The target was kinesin light chain from Didymodactylos carnosus.

Target sequence: MGDYSKALSYYEKARELQLKTLEPNHPSVATTYNNLGIVYSDMGDYSKALSYYEKTLELQLKTLGPNHPSVATTYNNLGNVYSDIGDCSKALSYYEKALAVMRISLPATHPSINACERAAADMSKKLMRRS

Starting nanobody sequence: QVQLVESGGGSVQAGGSLRLSCAASGSILNSKPIGWYRQAPGKQRELVAAIVLYAGTEYADFVKGRFTISRDNAKNTVYLQMNSLKPEDTAVYYCKAIIFAGPGSLELTAYWGQGTQVTVSS

The predicted pose of the binder on its target:
């Protein structure tokens, strides 16, 4: 499905309604911000994707705390956007932040840890190739 | 401040061996991407071997099993064991490390050593 226009319209309307009817720190607001981040990232609008993921992260840190699994997901998403931009340093930094949170509650062999480690390894390899 | 100091270079005949050392101060190398590069006169600096996060080691194609990178965390030192040396291995060899500021920072810096000369004669 590559219909970003419909997905964007849906999530922007959800954001508008939620900001009108819910408290600013409501978990649904963070979910909507995260989904807007995903849509903008898929569209290649990395500036807006970063903005929405940063809003997501800010809310999650306030309401869930720094060790909540959702924080790790948002760090991983930020890493993916920086990887797509080609900023391997920031991508690596965010992947390492995601891993630090995942390792609190997940076993070392967990698929999410393995996937994030592979992403970090790829960034580290690209950084080492720069002479 | 982080400093990397290479040593172990020198002159050797083809077929010989050398062991290069890269000693770090000002930061612990454990878990950091670190590697060896070389630059021959008139050529671009090129990767020789690296230890990368989670993926183990990387070697340039020209190494062909002759070189081994390793890390001694107790001595905060990375080594390049070079065997079966050839005249085309003649170059200045540099180590590079990528040092992260930690979970609360996005700052990441590459640090280079000053280089150590390797000369392989026929």
């Amino acid at each position: 499905m590559g219909d970003y226009s419909k997905a964007l319209s849906y999530y922007e309307k959800a954001r508008e309604l939620q900001l009108k009817t819910l408290e600013p720190n409501h978990p649904s607001v963070a979910t909507t911000y995260n989904n807007l981040g995903i849509v903008y990232s898929d569209m290649g609008d990395y500036s807006k994707a970063l903005s929405y993921y940063e809003k997501t992260l800010e809310l999650q840190l306030k309401t869930l705390g720094p060790n909540h699994p959702s924080v790790a997901t948002t760090y991983n998403n930020l890493g993916n956007v920086y990887s797509d931009i080609g900023d391997c340093s920031k991508a690596l930094s965010y992947y390492e932040k995601a891993l630090a949170v995942m390792r609190i509650s997940l076993p070392a062999t967990h698929p999410s840890i393995n996937a994030c480690e592979r992403a970090a390894a790829d960034m580290s390899k690209k950084l080492m190739r720069r002479s | 401040q982080v400093q990397l100091v290479e040593s172990g270079g020198g002159s050797v005949q083809a077929g010989g061996s050398l062991r290069l050392s890269c000693a770090a101060s000002g930061s612990i190398l454990n878990s950091k991407p670190i590697g060896w590069y070389r630059q021959a006169p008139g050529k671009q600096r090129e990767l020789v071997a690296a230890i990368v996060l989670y993926a183990g080691t990387e070697y340039a194609d020209f190494v062909k099993g002759r070189f081994t990178i390793s890390r001694d965390n107790a001595k905060n030192t990375v080594y390049l064991q070079m065997n079966s040396l050839k005249p085309e291995d003649t170059a200045v060899y540099y180590c590079k490390a990528i040092i992260f500021a930690g979970p609360g920072s996005l700052e990441l810096t590459a640090y280079w050593g000053q280089g150590t000369q390797v000369t392989v004669s026929s």

All structures and binding outcomes described here were computed predictions, not measurements.

The first variant carried L53K in the binder's CDR2, where the leucine lay against target L92 and S124 and made a backbone hydrogen bond to S124. Predicted binding was weaker than for the starting design. The variant could not be placed reliably on the target, so a poor fit for a charge beside L92 was only a guess.

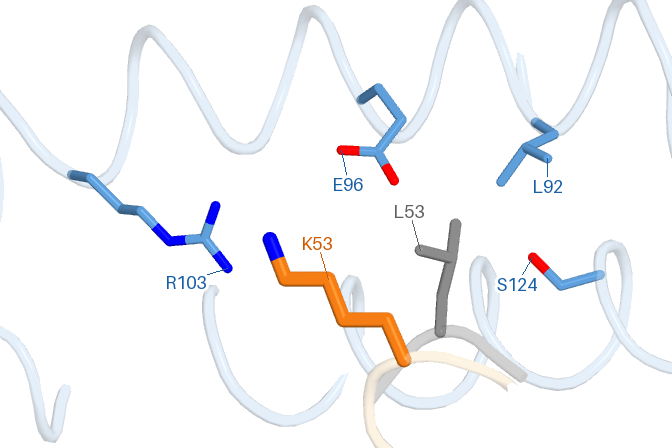
L53K near target L92, E96, R103 and S124, with the old side chain gray, the new one orange and target residues blue. Throughout, dashed lines are the polar contacts of just the one model drawn; the discussion ignores those that don't recur across predictions.

S105G removed a CDR3 side chain that only grazed target S93. Predicted binding was essentially unchanged, and the serine stayed. The glycine made a backbone hydrogen bond to S93 while binder K96 lost one to the backbone of target L127, perhaps an even trade.

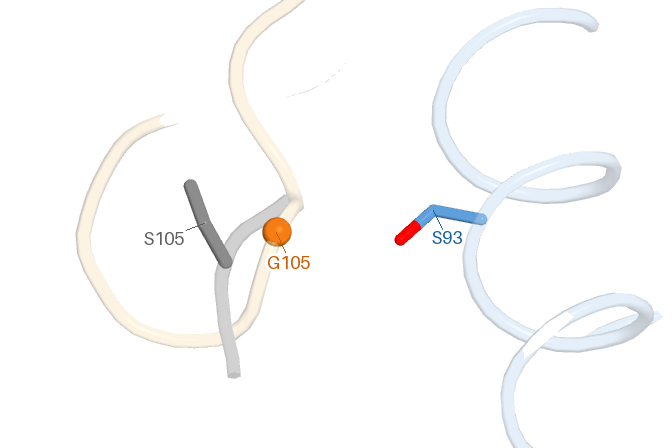
S105G beside target S93.

L53I exchanged the leucine against target L92 and S124 for its isomer. The modelled interface was about as good as before, so the starting design was kept. The isoleucine touched only S124, and binder L108 left target S89, but another uncharged, hydrophobic side chain seemed tolerable.

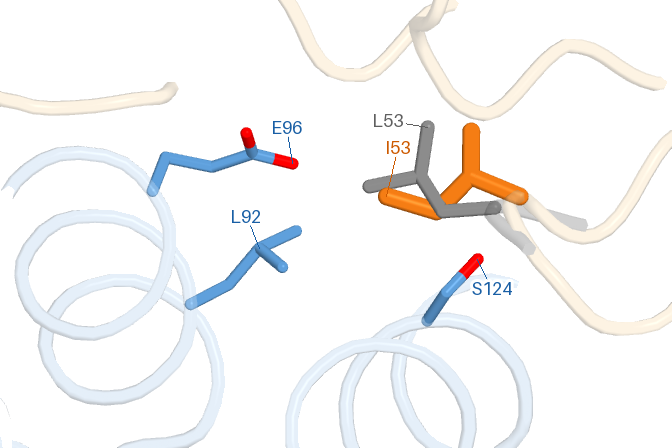
L53I with target L92, E96 and S124.

L53R replaced the same leucine, next to target L92 and S124, with arginine. This variant was predicted to bind more weakly and was dropped. The arginine sat near target R103, suggesting repulsion between positive charges, which might also have affected the earlier lysine. Although new hydrogen bonds formed elsewhere, binder Y54 lost its bond to target E96, and binder E58 its salt bridge to target K125.

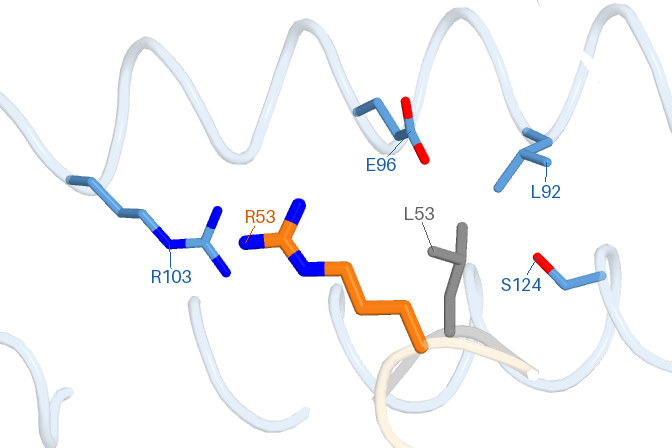
L53R among target L92, E96, R103 and S124.

E58N+S105Y neutralized the CDR2 glutamate paired with target K125 and enlarged the serine that skimmed target S93. Predicted binding was far weaker, and neither substitution was kept. No dependable binding arrangement emerged. Loss of the salt bridge or crowding by the tyrosine could have been responsible, but their effects could not be separated.

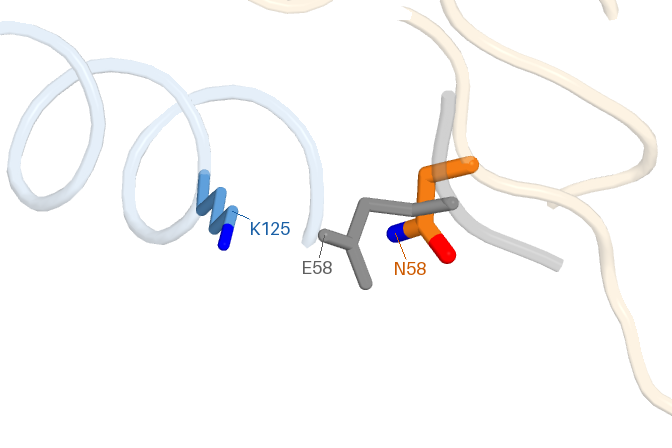
E58N beside target K125.

V52I added a methyl group to a CDR2 valine resting on target S124 and K125. The modelled interface improved, making this the best design so far. The isoleucine kept both contacts and also reached target M128, probably filling space beside that hydrophobic side chain. Binder L108 gained backbone hydrogen bonds to target S89 and S93, and binder R45 bonded to the backbone of target S131, although binder L53 and L106 lost some packing.

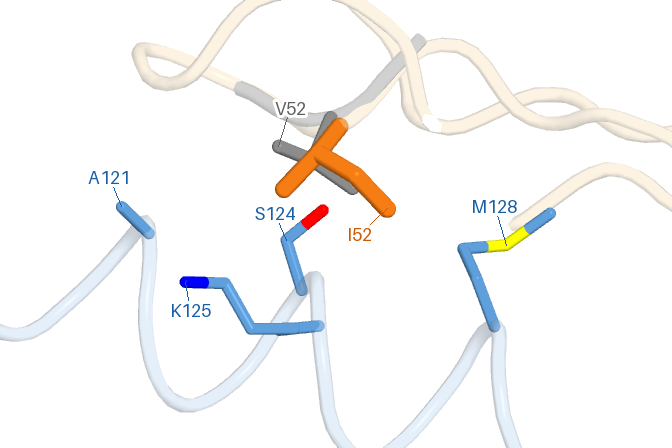
V52I with target A121, S124, K125 and M128.

With I52 in place, L53R was tried again, now replacing a leucine that offered just a backbone hydrogen bond to target S124. Predicted binding was weaker, and the leucine remained. Once more the arginine lay near target R103 and binder Y54 lost its hold on target E96, supporting the inference that positive charge suited this spot poorly.

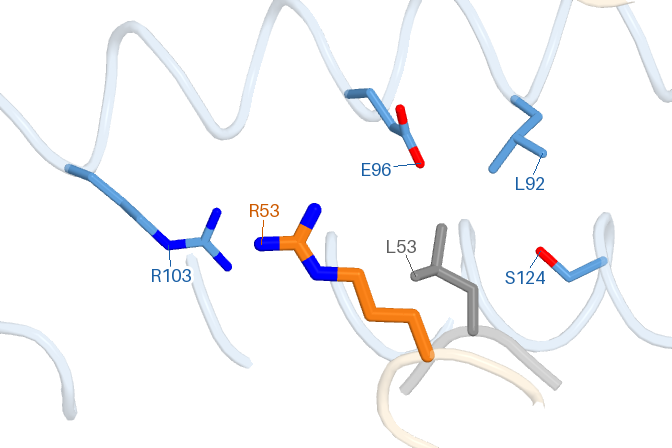
L53R shown against target L92, E96, R103 and S124.

K32N+L108I changed a CDR1 lysine with no lasting target contact and a CDR3 leucine that touched target L92 and made backbone hydrogen bonds to target S89 and S93. The modelled interface deteriorated relative to V52I alone, and the pair was set aside. N32 found no consistent partner, while I108 lay against S89 and L92 without those hydrogen bonds. Binder R45 and L53 also lost hydrogen bonds, and together these losses may have outweighed the contacts gained elsewhere.

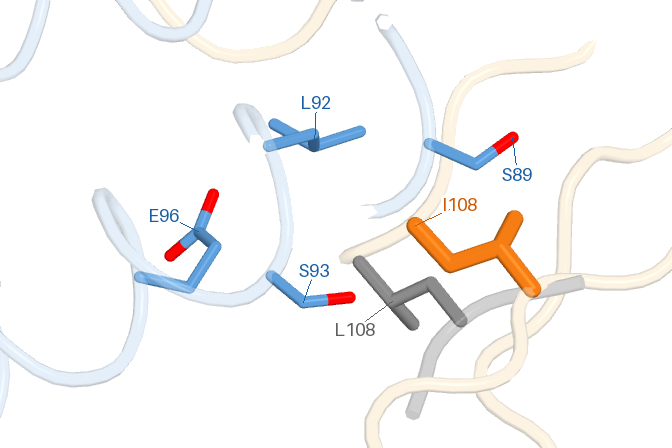
L108I near target S89, L92, S93 and E96.

K32N+P33A combined the same substitution of the unengaged lysine with a change to its neighbor, a proline seated on target S124 and M128. Predicted binding was stronger, and both joined V52I in the best design so far. This time N32 touched target L92 and hydrogen-bonded to target E96, while A33 stayed against M128. Binder F100 also gained contact with target S93 and E96, though binder R45 lost its hydrogen bonds to target S131. Removing the rigid proline may have let CDR1 bring the asparagine into reach, but this variant alone could not divide the credit.

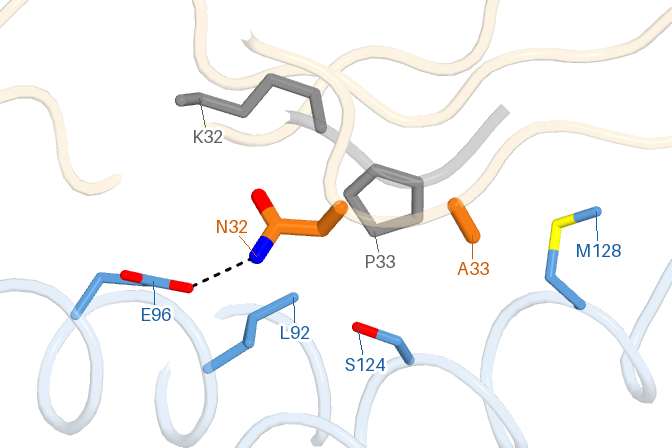
K32N+P33A with target L92, E96, S124 and M128.

Y54H altered a CDR2 tyrosine that hydrogen-bonded to target E96 and lay among target E96, L99, E117 and A120. The variant was predicted to bind more weakly, so the tyrosine stayed. Histidine preserved the hydrogen bond but no longer reached A120, and binder L106 came away from target S93. The smaller ring probably filled this site less completely.

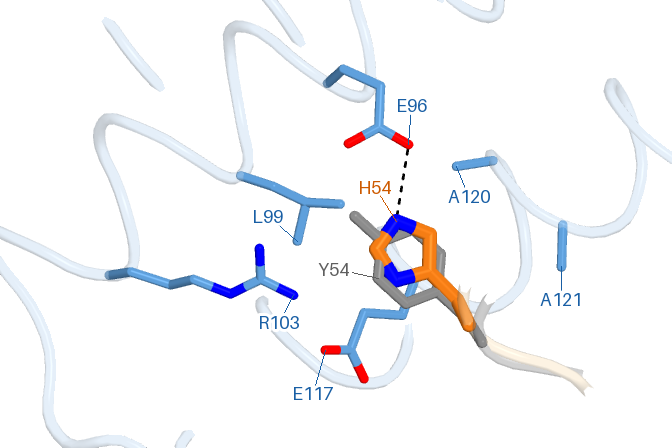
Y54H among target E96, L99, R103, E117 and A120.

I98V shortened a CDR3 side chain lying across target L127 and M128. Weaker predicted binding followed, and the isoleucine was retained. Valine touched only L127. Binder K96 gained contacts with both target residues, but these apparently could not replace the isoleucine's hydrophobic cover over M128.

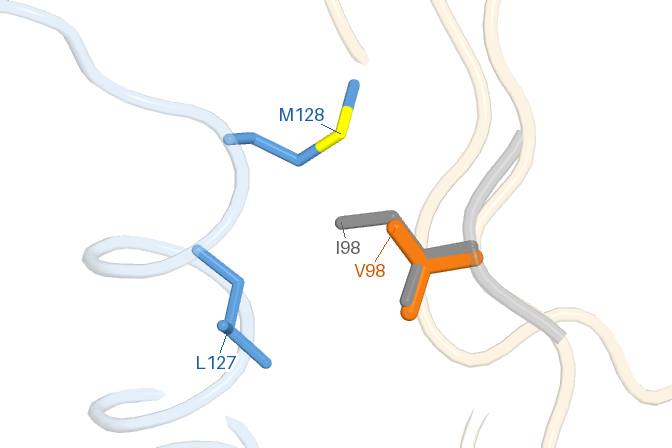
I98V beside target L127 and M128.

I99L changed the next CDR3 residue, which had no persistent contact with the target. Predicted binding held level, and the substitution was not carried forward. The leucine found no partner either, as might be expected for a conservative change outside the contact surface.

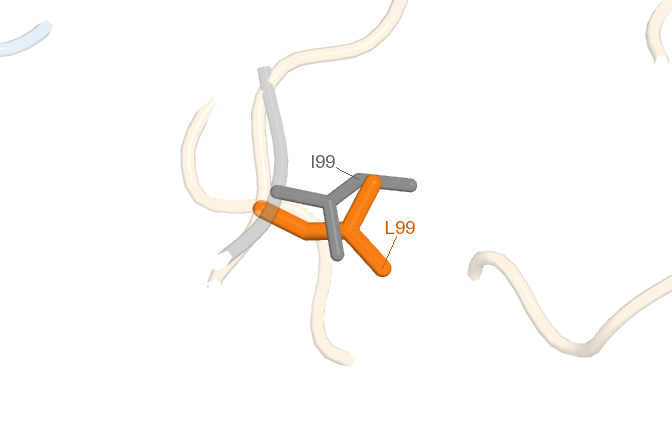
I99L, with no target residue near enough to be drawn.

F100Y added a hydroxyl to the CDR3 ring resting on target L92, S93 and E96. The modelled interface neither improved nor deteriorated appreciably, and the phenylalanine stayed. The tyrosine merely brushed E96, and packing was lost elsewhere too. New hydrogen bonds from binder Y37 and K96 to the target backbone at L127 through R129 may have made up the difference.

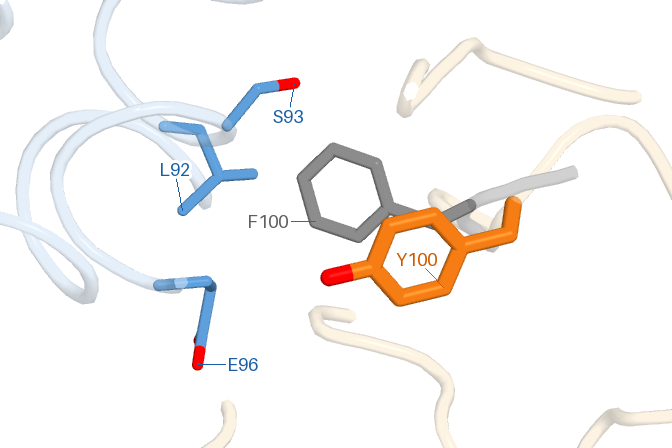
F100Y with target L92, S93 and E96.

A33Y put an aromatic ring where the CDR1 alanine met target M128. Predicted binding was much weaker, and the alanine was kept. There was no trustworthy complex to inspect, but since the compact proline and alanine had both fitted here, tyrosine was probably too bulky.

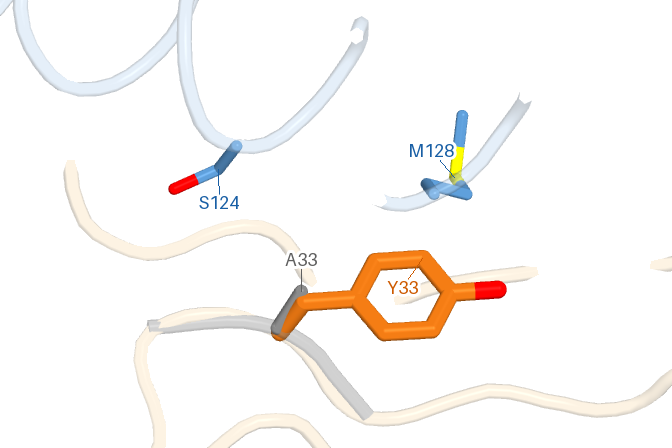
A33Y near target S124 and M128.

L108I was then made by itself on the design carrying K32N+P33A+V52I, in which the leucine touched target S89 and L92. The variant was predicted to bind more tightly and became the best design so far. The isoleucine had the same partners, so its own contacts did not explain the gain. Farther away, binder Y37 and K96 gained hydrogen bonds to the backbone of target R129 and L127, respectively, and binder I52 exchanged target S124 for M128, suggesting a small shift in how the nanobody sat.

This design differed from the earlier K32N+L108I variant only by P33A. The same pair that weakened predicted binding alongside proline thus belonged to an improved design alongside alanine, showing how much an outcome could depend on the surrounding sequence.

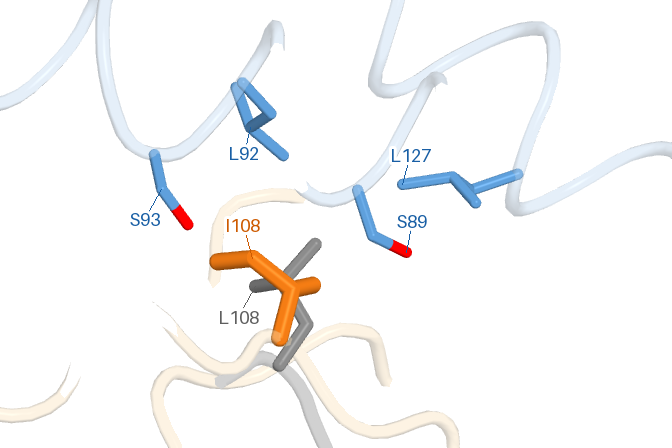
L108I with target S89, L92, S93 and L127.

Y54D+E107D replaced the tyrosine, which now hydrogen-bonded to target E96 and R103 and lay against target L99, E117 and A120, and shortened a CDR3 glutamate in marginal contact with target S93. The modelled interface deteriorated sharply, and the pair was discarded. No reliable placement was found. Aspartate at position 54 would have removed the ring's packing and put a negative charge near the acidic E96 and E117, a plausible cause, though E107D could also have contributed.

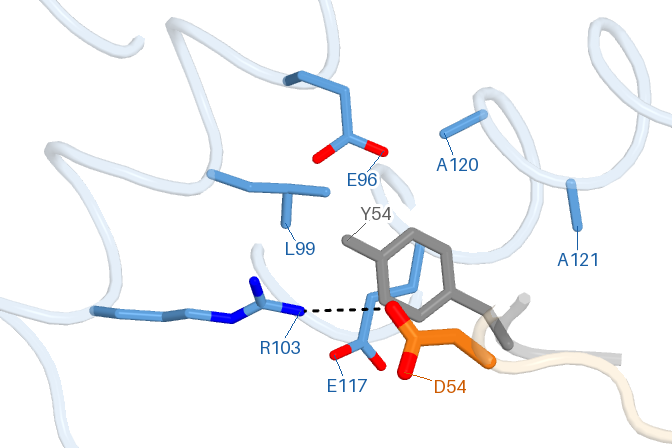
Y54D among target E96, L99, R103, E117 and A120.

The best design overall carried K32N+P33A+V52I+L108I. Its interface was modelled with confidence, and its predicted binding was far stronger than that of the starting nanobody.

Final sequence: QVQLVESGGGSVQAGGSLRLSCAASGSILNSNAIGWYRQAPGKQRELVAAIILYAGTEYADFVKGRFTISRDNAKNTVYLQMNSLKPEDTAVYYCKAIIFAGPGSLEITAYWGQGTQVTVSS

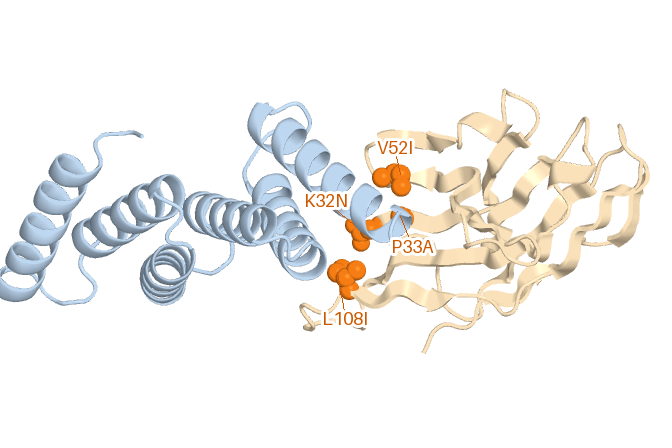
The whole final complex, with the target pale blue, the binder pale orange and side chains that differ from the start as orange spheres.

The predictions favored a binder that surrounded target M128 with well-fitted hydrophobic side chains: isoleucine over valine at binder positions 52 and 98, and a small alanine at 33. Around target E96, they favored the full tyrosine ring at binder position 54 and, in the company of A33, a hydrogen-bonding asparagine at 32. In that setting, isoleucine was preferred at binder position 108, against target S89 and L92. Binder Y37 and K96 held the target backbone from L127 to R130, and binder E58 formed salt bridges with target K125 and R129, although none of these three binder residues was varied alone.

The modest changes at binder positions 99, 100 and 105 made little difference when tried singly. The predictions disfavored positive charge at binder position 53 near target R103, where leucine and isoleucine served about equally, as well as a bulky ring at 33 and smaller side chains at 54 or 98.